# Changing a nanobody against Nocardia RNA polymerase subunit beta

The target is DNA-directed RNA polymerase subunit beta from Nocardia.

Target sequence: MAMVDDTLGAITMPAELAARVRLHMQRQGIRLGPIISHPRSSRWTWLVRPDIPDDVATFARLFRAQIAVARPGGEIALPSPVRRHRGFRCWSQAPADGYRPSGMVVLTAVDACGGLSRRHRC

Starting nanobody, numbered sequentially along the chain: QVQLQESGGGLVQAGGSLRLSCAASGITSSNNVVAWYRQTPGKQRERIAIILFSLPPTYVDSVKGRFTISRDDAKNTMYLQMNSLIPEDTAVYYCNLRPLDRDDTGEFWGRGTQVTVSS

The two are predicted to dock like this:
């Protein structure tokens, strides 16, 4: 488990959207950073630098679009190197060098893929 | 390099209106987050309005319903329409821009424009 703080944040979204966001980021030359797959809930979690404005209205709008932003003081469940059961969370993108993208940049990609609206634009 | 210049500040009577403009130059990114901040002496700079992505703008409670943030991407200009001004709105107003096309592009600020609301 890792703690959300002023250096580590997380953005969780539906897996189908996440796959489009990953492709979009790759096409734009944006480094992905670590991504966790949650097969049982069909969601992916980006590990990010926590730079999203601390604004209740913003977080509520994201949550209604099924985008969960981890808040300071929260916990992030990381893949275990010893727990490799089918359906257990795993890295869709493994950590390599400590890099994590800006949370705001990830949200820009989500928006480009239509994830902040009911209609897809990606 | 990105430069921001505010204009439209000044002295206005309570109940009056002002429109602030923020002209941006040197922008090469197509994805930018824009915001207005204000600061009174001895206090921390406060974000009062922001446009995030394609979401509707959000405002702090103290200006909601009275202030409107907007932008004209063709002119690279951001606006703050301030209506029903009260003396508590007296502050230096700053525009803020964050380019987000790529990771870690930084944050840019204007020099600020003074708004003074007399009773």
């Amino acid at each position: 488990m890792a703690m959300v703080d002023d250096t580590l944040g997380a953005i969780t979204m539906p897996a189908e959207l996440a796959a489009r966001v990953r492709l979009h980021m790759q096409r734009q030359g944006i480094r992905l950073g670590p991504i966790i797959s949650h097969p049982r809930s069909s969601r992916w979690t980006w590990l990010v630098r926590p730079d999203i404005p601390d604004d209740v209205a913003t977080f509520a709008r994201l949550f209604r679009a099924q985008i969960a932003v981890a808040r300071p003081g929260g916990e992030i469940a990381l893949p275990s190197p010893v727990r490799r059961h089918r359906g257990f969370r795993c890295w869709s993108q493994a950590p390599a060098d400590g890099y994590r993208p800006s949370g705001m940049v990830v949200l820009t990609a989500v928006d480009a893929c239509g994830g902040l609206s009911r209609r897809h634009r990606c | 390099q990105v430069q921001l210049q505010e204009s439209g500040g000044g002295l206005v009577q309570a109940g009056g209106s002002l429109r602030l403009s923020c002209a941006a130059s040197g922008i090469t990114s197509s994805n930018n987050v824009v915001a207005w901040y204000r600061q009174t002496p001895g206090k921390q700079r406060e974000r009062i309005a922001i446009i995030l992505f394609s979401l509707p703008p959000t405002y702090v409670d103290s200006v909601k319903g009275r202030f409107t943030i907007s932008r004209d991407d063709a002119k690279n200009t951001m606006y703050l329409q301030m209506n029903s001004l009260i003396p508590e709105d007296t502050a230096v107003y700053y525009c803020n821009l964050r380019p987000l096309d790529r990771d870690d592009t930084g944050e840019f600020w204007g020099r600020g424009t003074q708004v003074t609301v007399s009773s």

Every structure and outcome here is a computed prediction, with no binding measured.

## Arg102Gly

Arg102, in the binder's CDR3 loop, only grazes target Val105. What is your verdict on Arg102Gly: help, hindrance or neither?

Result: A predicted hindrance. Glycine still grazes Val105, but binder Leu100 loses its packing there, and binder Asp103 loses its salt bridge to target Arg49. Glycine may loosen the loop.

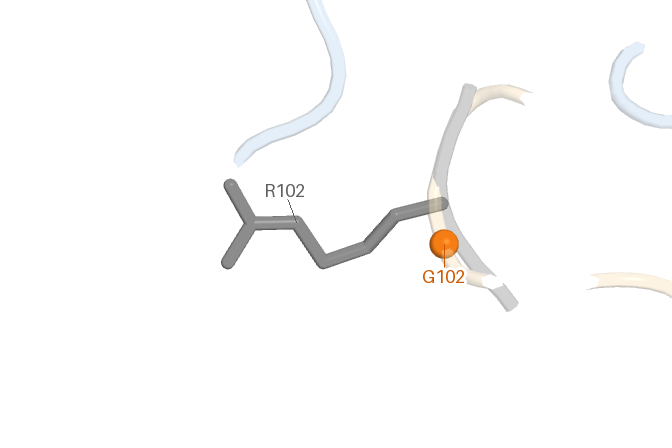
Arg102Gly, with the old side chain gray and the new orange; target residues, otherwise blue, are too distant to appear. The close-ups each come from a single predicted structure, whose polar contacts are dashed; the text follows the consensus of the predictions, so the two can differ.

## Pro99Leu and Leu100Val

In CDR3, Pro99 makes no steady contact, while Leu100 rests against target Met104 and Val105. How would you summarise the consequence of Pro99Leu with Leu100Val?

Result: Enhanced predicted binding, so this candidate becomes the parent sequence. Leu99 also lacks steady contact; Val100 keeps both partners and adds target Thr108. Binder Asp103 trades its salt bridge for packing against target Ile30. Compact valine may fit the target helix better, though either change could contribute.

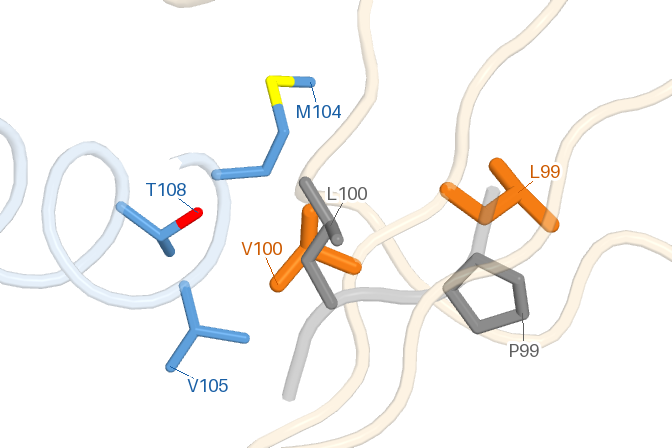
Pro99Leu and Leu100Val with target Met104, Val105 and Thr108.

## Arg98Trp

CDR3's Arg98 lies against target Pro53 and Met104. Would you expect Arg98Trp to help the binder engage?

Result: No, it is predicted to hinder engagement. Tryptophan keeps Met104 but exchanges Pro53 for target Asp51. A flexible, positive side chain probably suits this spot beside an aspartate better than a rigid ring.

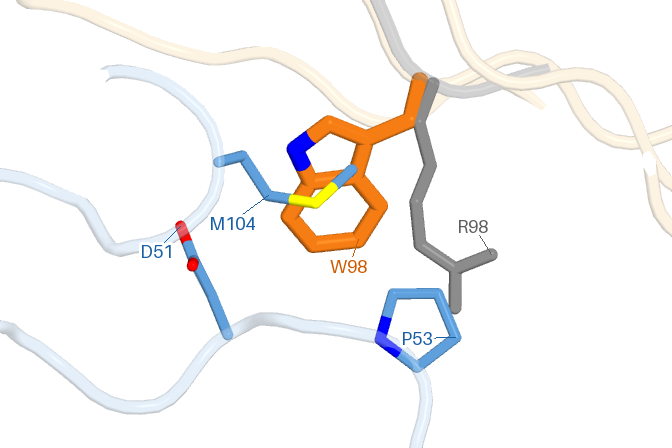
Arg98Trp with target Asp51, Pro53 and Met104.

## Arg102Tyr

Binder Arg102 now touches target Gln28 and hydrogen-bonds to its backbone. Should Arg102Tyr go forward into affinity maturation?

Result: No; it seems to undermine modelled binding. Tyrosine bonds to the backbone of target Gly29 and contacts Gly29 and Ile30. Binder Asp103 loses Ile30, perhaps displaced by the ring.

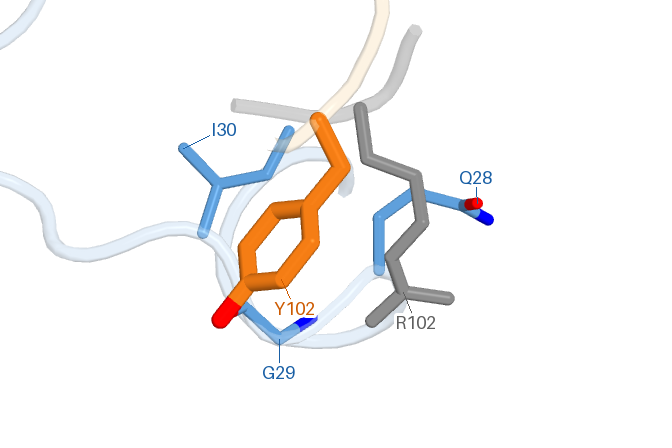
Arg102Tyr with target Gln28, Gly29 and Ile30.

## Ser54Arg and Arg102Ser

CDR2's Ser54 hydrogen-bonds to target Asp111 through backbone and side chain, while Arg102 holds target Gln28. What is the outcome of Ser54Arg with Arg102Ser?

Result: A large predicted reduction in binding. Arg54 forms a salt bridge with Asp111 in place of serine's bonds, and Ser102 touches target Ile30 instead of Gln28. Charge pairing may not replace well-placed hydrogen bonds, but the two effects cannot be separated.

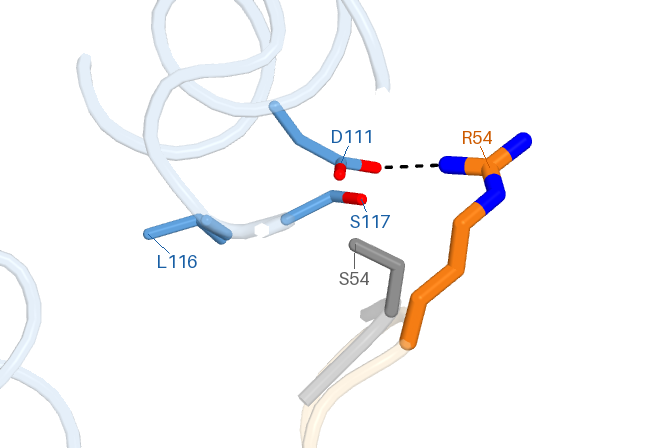
Ser54Arg with target Asp111, Leu116 and Ser117.

## Ile50Val and Val100Thr

CDR2's Ile50 contacts target Pro53, and Val100 covers target Met104, Val105 and Thr108. Would a candidate with Ile50Val and Val100Thr bind less well than the parent sequence?

Result: Yes, far less well in the prediction. Val50 falls short of Pro53, and Thr100 hydrogen-bonds to Thr108 but loses Val105. Lost hydrophobic packing at either site could be responsible.

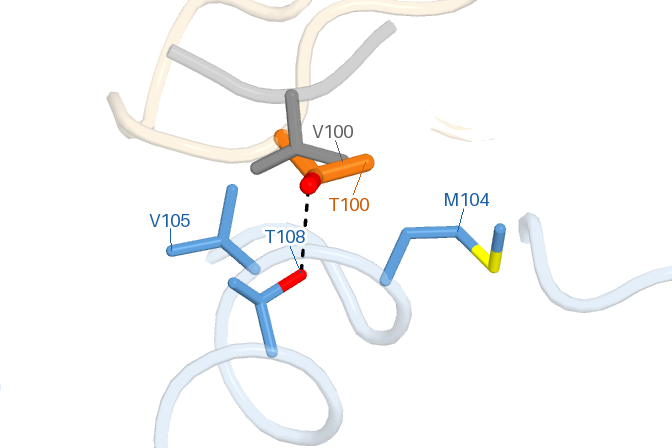
Val100Thr with target Met104, Val105 and Thr108.

## Val100Tyr and Asp103Val

Binder Val100 sits on that same helical patch, and Asp103 leans on target Ile30. Are Val100Tyr and Asp103Val together a help, a hindrance or neither?

Result: A computed hindrance. Tyr100 keeps valine's partners, but Val103 has no steady contact, and binder Val33 and Ile50 lose target Met104 and Pro53, respectively. The bulky ring may push its neighbours away, or losing Ile30 may matter.

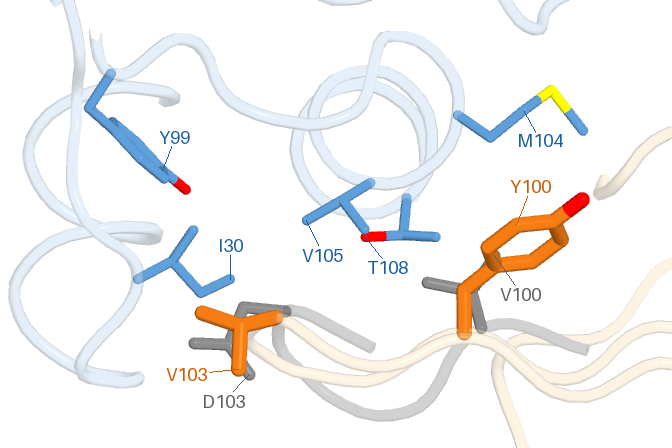
Val100Tyr and Asp103Val with target Ile30, Tyr99, Met104, Val105 and Thr108.

## Val100Leu and Arg102Gly

In the parent sequence, Val100 meets the target helix and Arg102 bonds to target Gln28. What, in brief, follows from Val100Leu with Arg102Gly?

Result: Reduced predicted binding. Leucine reaches the same residues as valine, while glycine gives up the bond and only brushes target Ile30 and Val105. The missing anchor, leucine's extra length or both may be the cause.

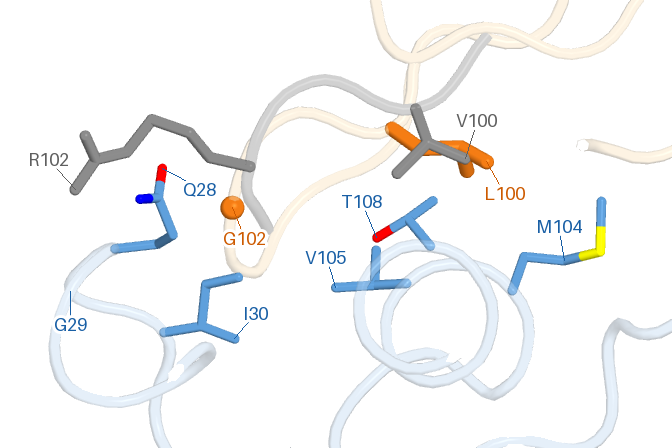
Val100Leu and Arg102Gly with target Gln28, Gly29, Ile30, Met104, Val105 and Thr108.

## Val33Asn

Val33, in CDR1, presses against target Met104. Do you expect Val33Asn to aid engagement?

Result: Yes, it is predicted to help, and it joins the parent sequence. Asparagine keeps the Met104 contact. Binder Leu52 regains target Pro53, and binder Pro56 recovers a backbone hydrogen bond to target Arg61, which binder Thr58 stops touching. The benefit may therefore come indirectly, from CDR2 settling differently.

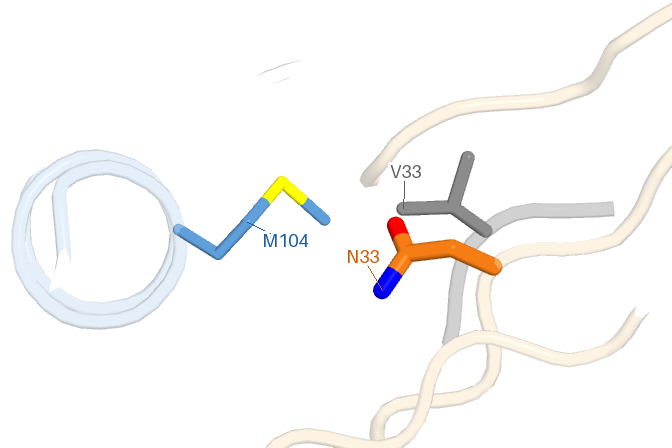
Val33Asn with target Met104.

## Leu52Ile

CDR2's Leu52 nestles against the target's Pro53 and Thr58. Does Leu52Ile belong in an affinity-maturation round?

Result: No; it severely undermines predicted binding. Isoleucine keeps both partners and adds target Met104, so the contacts do not explain the drop. Branching nearer the backbone might strain the loop.

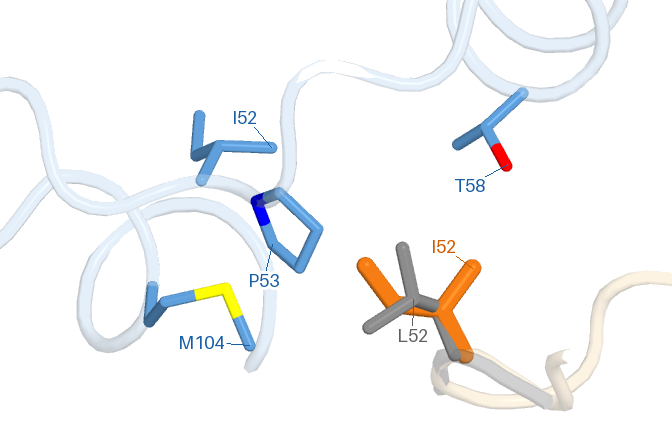
Leu52Ile with the target's Ile52, Pro53, Thr58 and Met104.

## Leu55Tyr

Leu55, also in CDR2, touches target Leu62 and Leu116. What does Leu55Tyr do to binding?

Result: No meaningful predicted shift, so the parent sequence keeps leucine. Tyrosine adds contacts with target Thr58 and Arg61 and a hydrogen bond to the Leu116 backbone, while binder Phe53 loses target Asp111. The gains and loss may cancel.

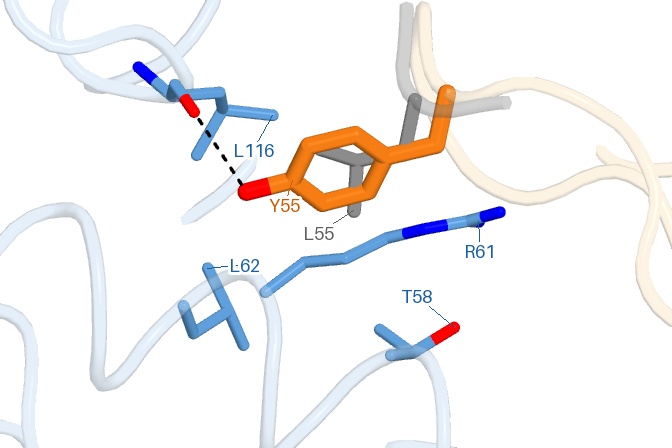
Leu55Tyr with target Thr58, Arg61, Leu62 and Leu116.

## Thr58Leu

The binder's Thr58, in CDR2, hydrogen-bonds to target Asp55 and contacts target Ala57. Would Thr58Leu leave binding weaker than in the parent sequence?

Result: Yes, far weaker as modelled. Leucine merely skims target Ala57, Thr58 and Arg61, and binder Asn33, Arg47 and Ile50 all lose contacts. Threonine's hydroxyl probably pins this region to Asp55, which leucine cannot do.

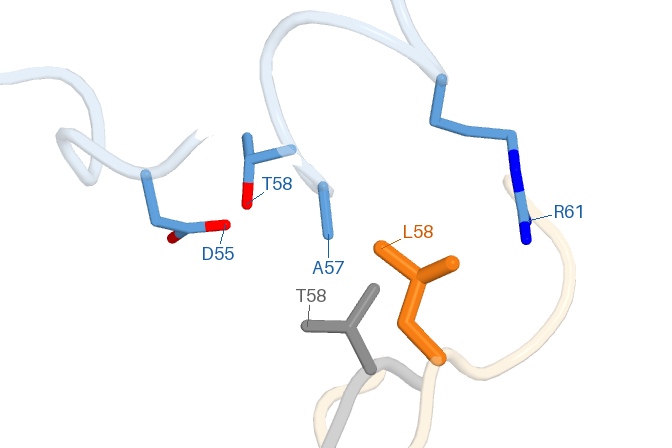
Thr58Leu with the target's Asp55, Ala57, Thr58 and Arg61.

## Leu52His and Asp103Phe

Binder Leu52 contacts target Pro53 and Thr58, and binder Asp103 contacts target Ile30. How do you judge Leu52His with Asp103Phe: help, hindrance or neither?

Result: A large predicted hindrance. The binder cannot be placed reliably, so its new contacts are unknown. Polarity at a hydrophobic site or added bulk in CDR3 could each be disruptive.

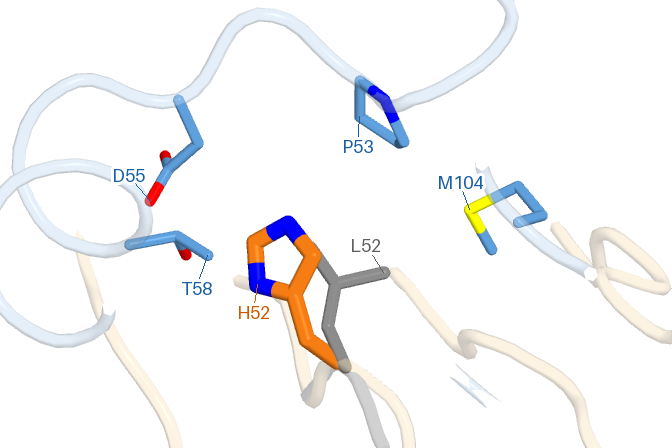
Leu52His, overlaid on the parent sequence's pose, with target Pro53, Asp55, Thr58 and Met104.

## Phe53Asn and Thr58Ala

CDR2's Phe53 lies among target Met104, Leu107, Thr108, Asp111 and Leu116, while binder Thr58 bonds to target Asp55. How would you sum up Phe53Asn with Thr58Ala?

Result: Greatly reduced predicted binding, with no trustworthy arrangement of the complex. A broad hydrophobic ring and a bonding hydroxyl disappear together, and either loss might be decisive.

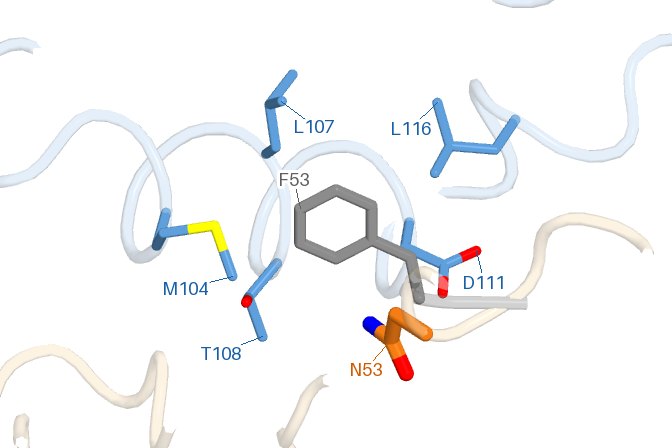
Phe53Asn, overlaid on the parent sequence's pose, with target Met104, Leu107, Thr108, Asp111 and Leu116.

## Leu99Pro and Val100Leu

Binder Leu99 has no steady partner, whereas Val100 touches target Met104, Val105 and Thr108. Would restoring the starting residues, through Leu99Pro and Val100Leu, help engagement?

Result: No, it is expected to hinder it greatly. Pro99 makes no steady contact and Leu100 keeps valine's partners, but binder Leu55 loses target Leu116 and binder Asp103 loses target Ile30. An altered CDR3 may shift how the whole binder sits.

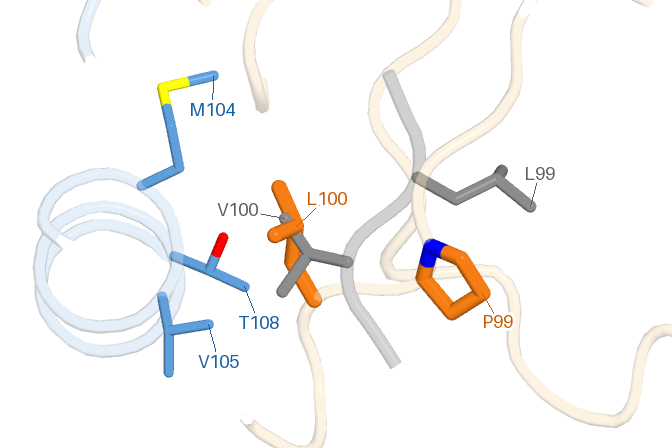
Leu99Pro and Val100Leu with target Met104, Val105 and Thr108.

## Thr105Gly

CDR3's Thr105 lightly brushes target Asp51, Ser102, Met104 and Val105. Should Thr105Gly be carried into affinity maturation?

Result: No; computed binding falls. Glycine grazes only Ser102. Binder Asp104 gains a salt bridge to target Arg49, but binder Arg102 loses its bond to target Gln28. Threonine may help hold the loop's shape.

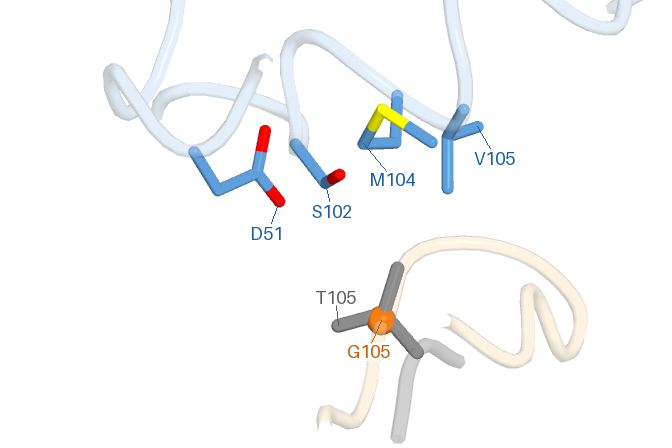
Thr105Gly with target Asp51, Ser102, Met104 and Val105.

## Asn33Ser and Arg102Ser

Binder Asn33 rests on target Met104, and Arg102 now bonds to the backbone of target Gln28 and Gly29. What comes of Asn33Ser with Arg102Ser?

Result: A predicted reduction in binding. Ser33 scarcely reaches Met104, and Ser102 only skims target Gln28, Ile30 and Val105. Serine may be too short at either position.

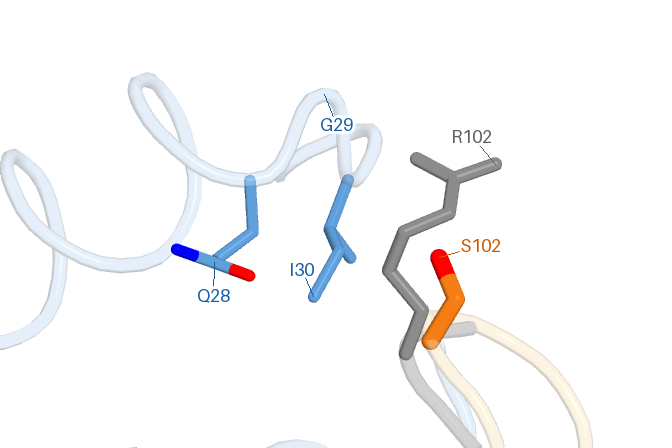
Arg102Ser with target Gln28, Gly29 and Ile30.

## Val100Leu

Binder Val100 still spans target Met104, Val105 and Thr108. Would a candidate with Val100Leu alone bind less well than the parent sequence?

Result: Yes, it is predicted to bind far less well. Leucine keeps only Met104, while binder Arg102 loses its bond to target Gln28 and Asp103 leaves target Ile30. This isolates valine's importance, probably because its compact shape seats CDR3 better.

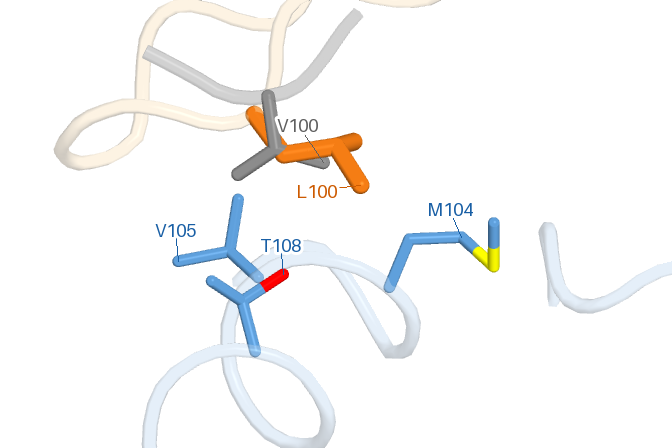
Val100Leu with target Met104, Val105 and Thr108.

## What this target wants from a binder

The best design carries Val33Asn, Pro99Leu and Leu100Val. It is predicted to bind far better than the start, with a confidently modelled interface.

Final sequence: QVQLQESGGGLVQAGGSLRLSCAASGITSSNNNVAWYRQTPGKQRERIAIILFSLPPTYVDSVKGRFTISRDDAKNTMYLQMNSLIPEDTAVYYCNLRLVDRDDTGEFWGRGTQVTVSS

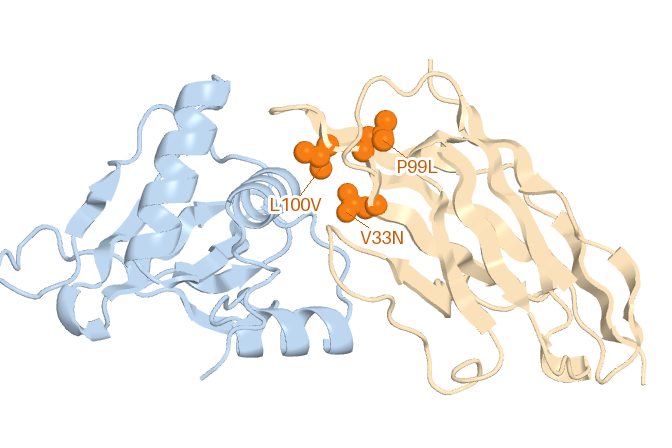
The final complex, with the target pale blue, the binder pale orange and side chains that differ from the start as orange spheres.

The predictions favor closely fitted packing on the target helix around Met104 and Thr108. On the binder, that means valine at 100, asparagine over valine at 33, arginine over tryptophan at 98 and probably an aromatic ring at 53. Beside target Pro53, they favor leucine at 52 and possibly isoleucine at 50. The contribution of binder Leu99 remains unresolved.

Around this core, they favor keeping specific hydrogen bonds: binder Thr58 to target Asp55, binder Arg102 to the target backbone at Gln28 and Gly29, and probably binder Ser54 to target Asp111. Binder position 55 accepts leucine or tyrosine.

The predictions disfavor glycine at binder positions 102 and 105, leucine at 58 and 100, and even the conservative isoleucine at 52. On this surface, they appear to reward side-chain shape and well-placed hydrogen bonds more than added contacts.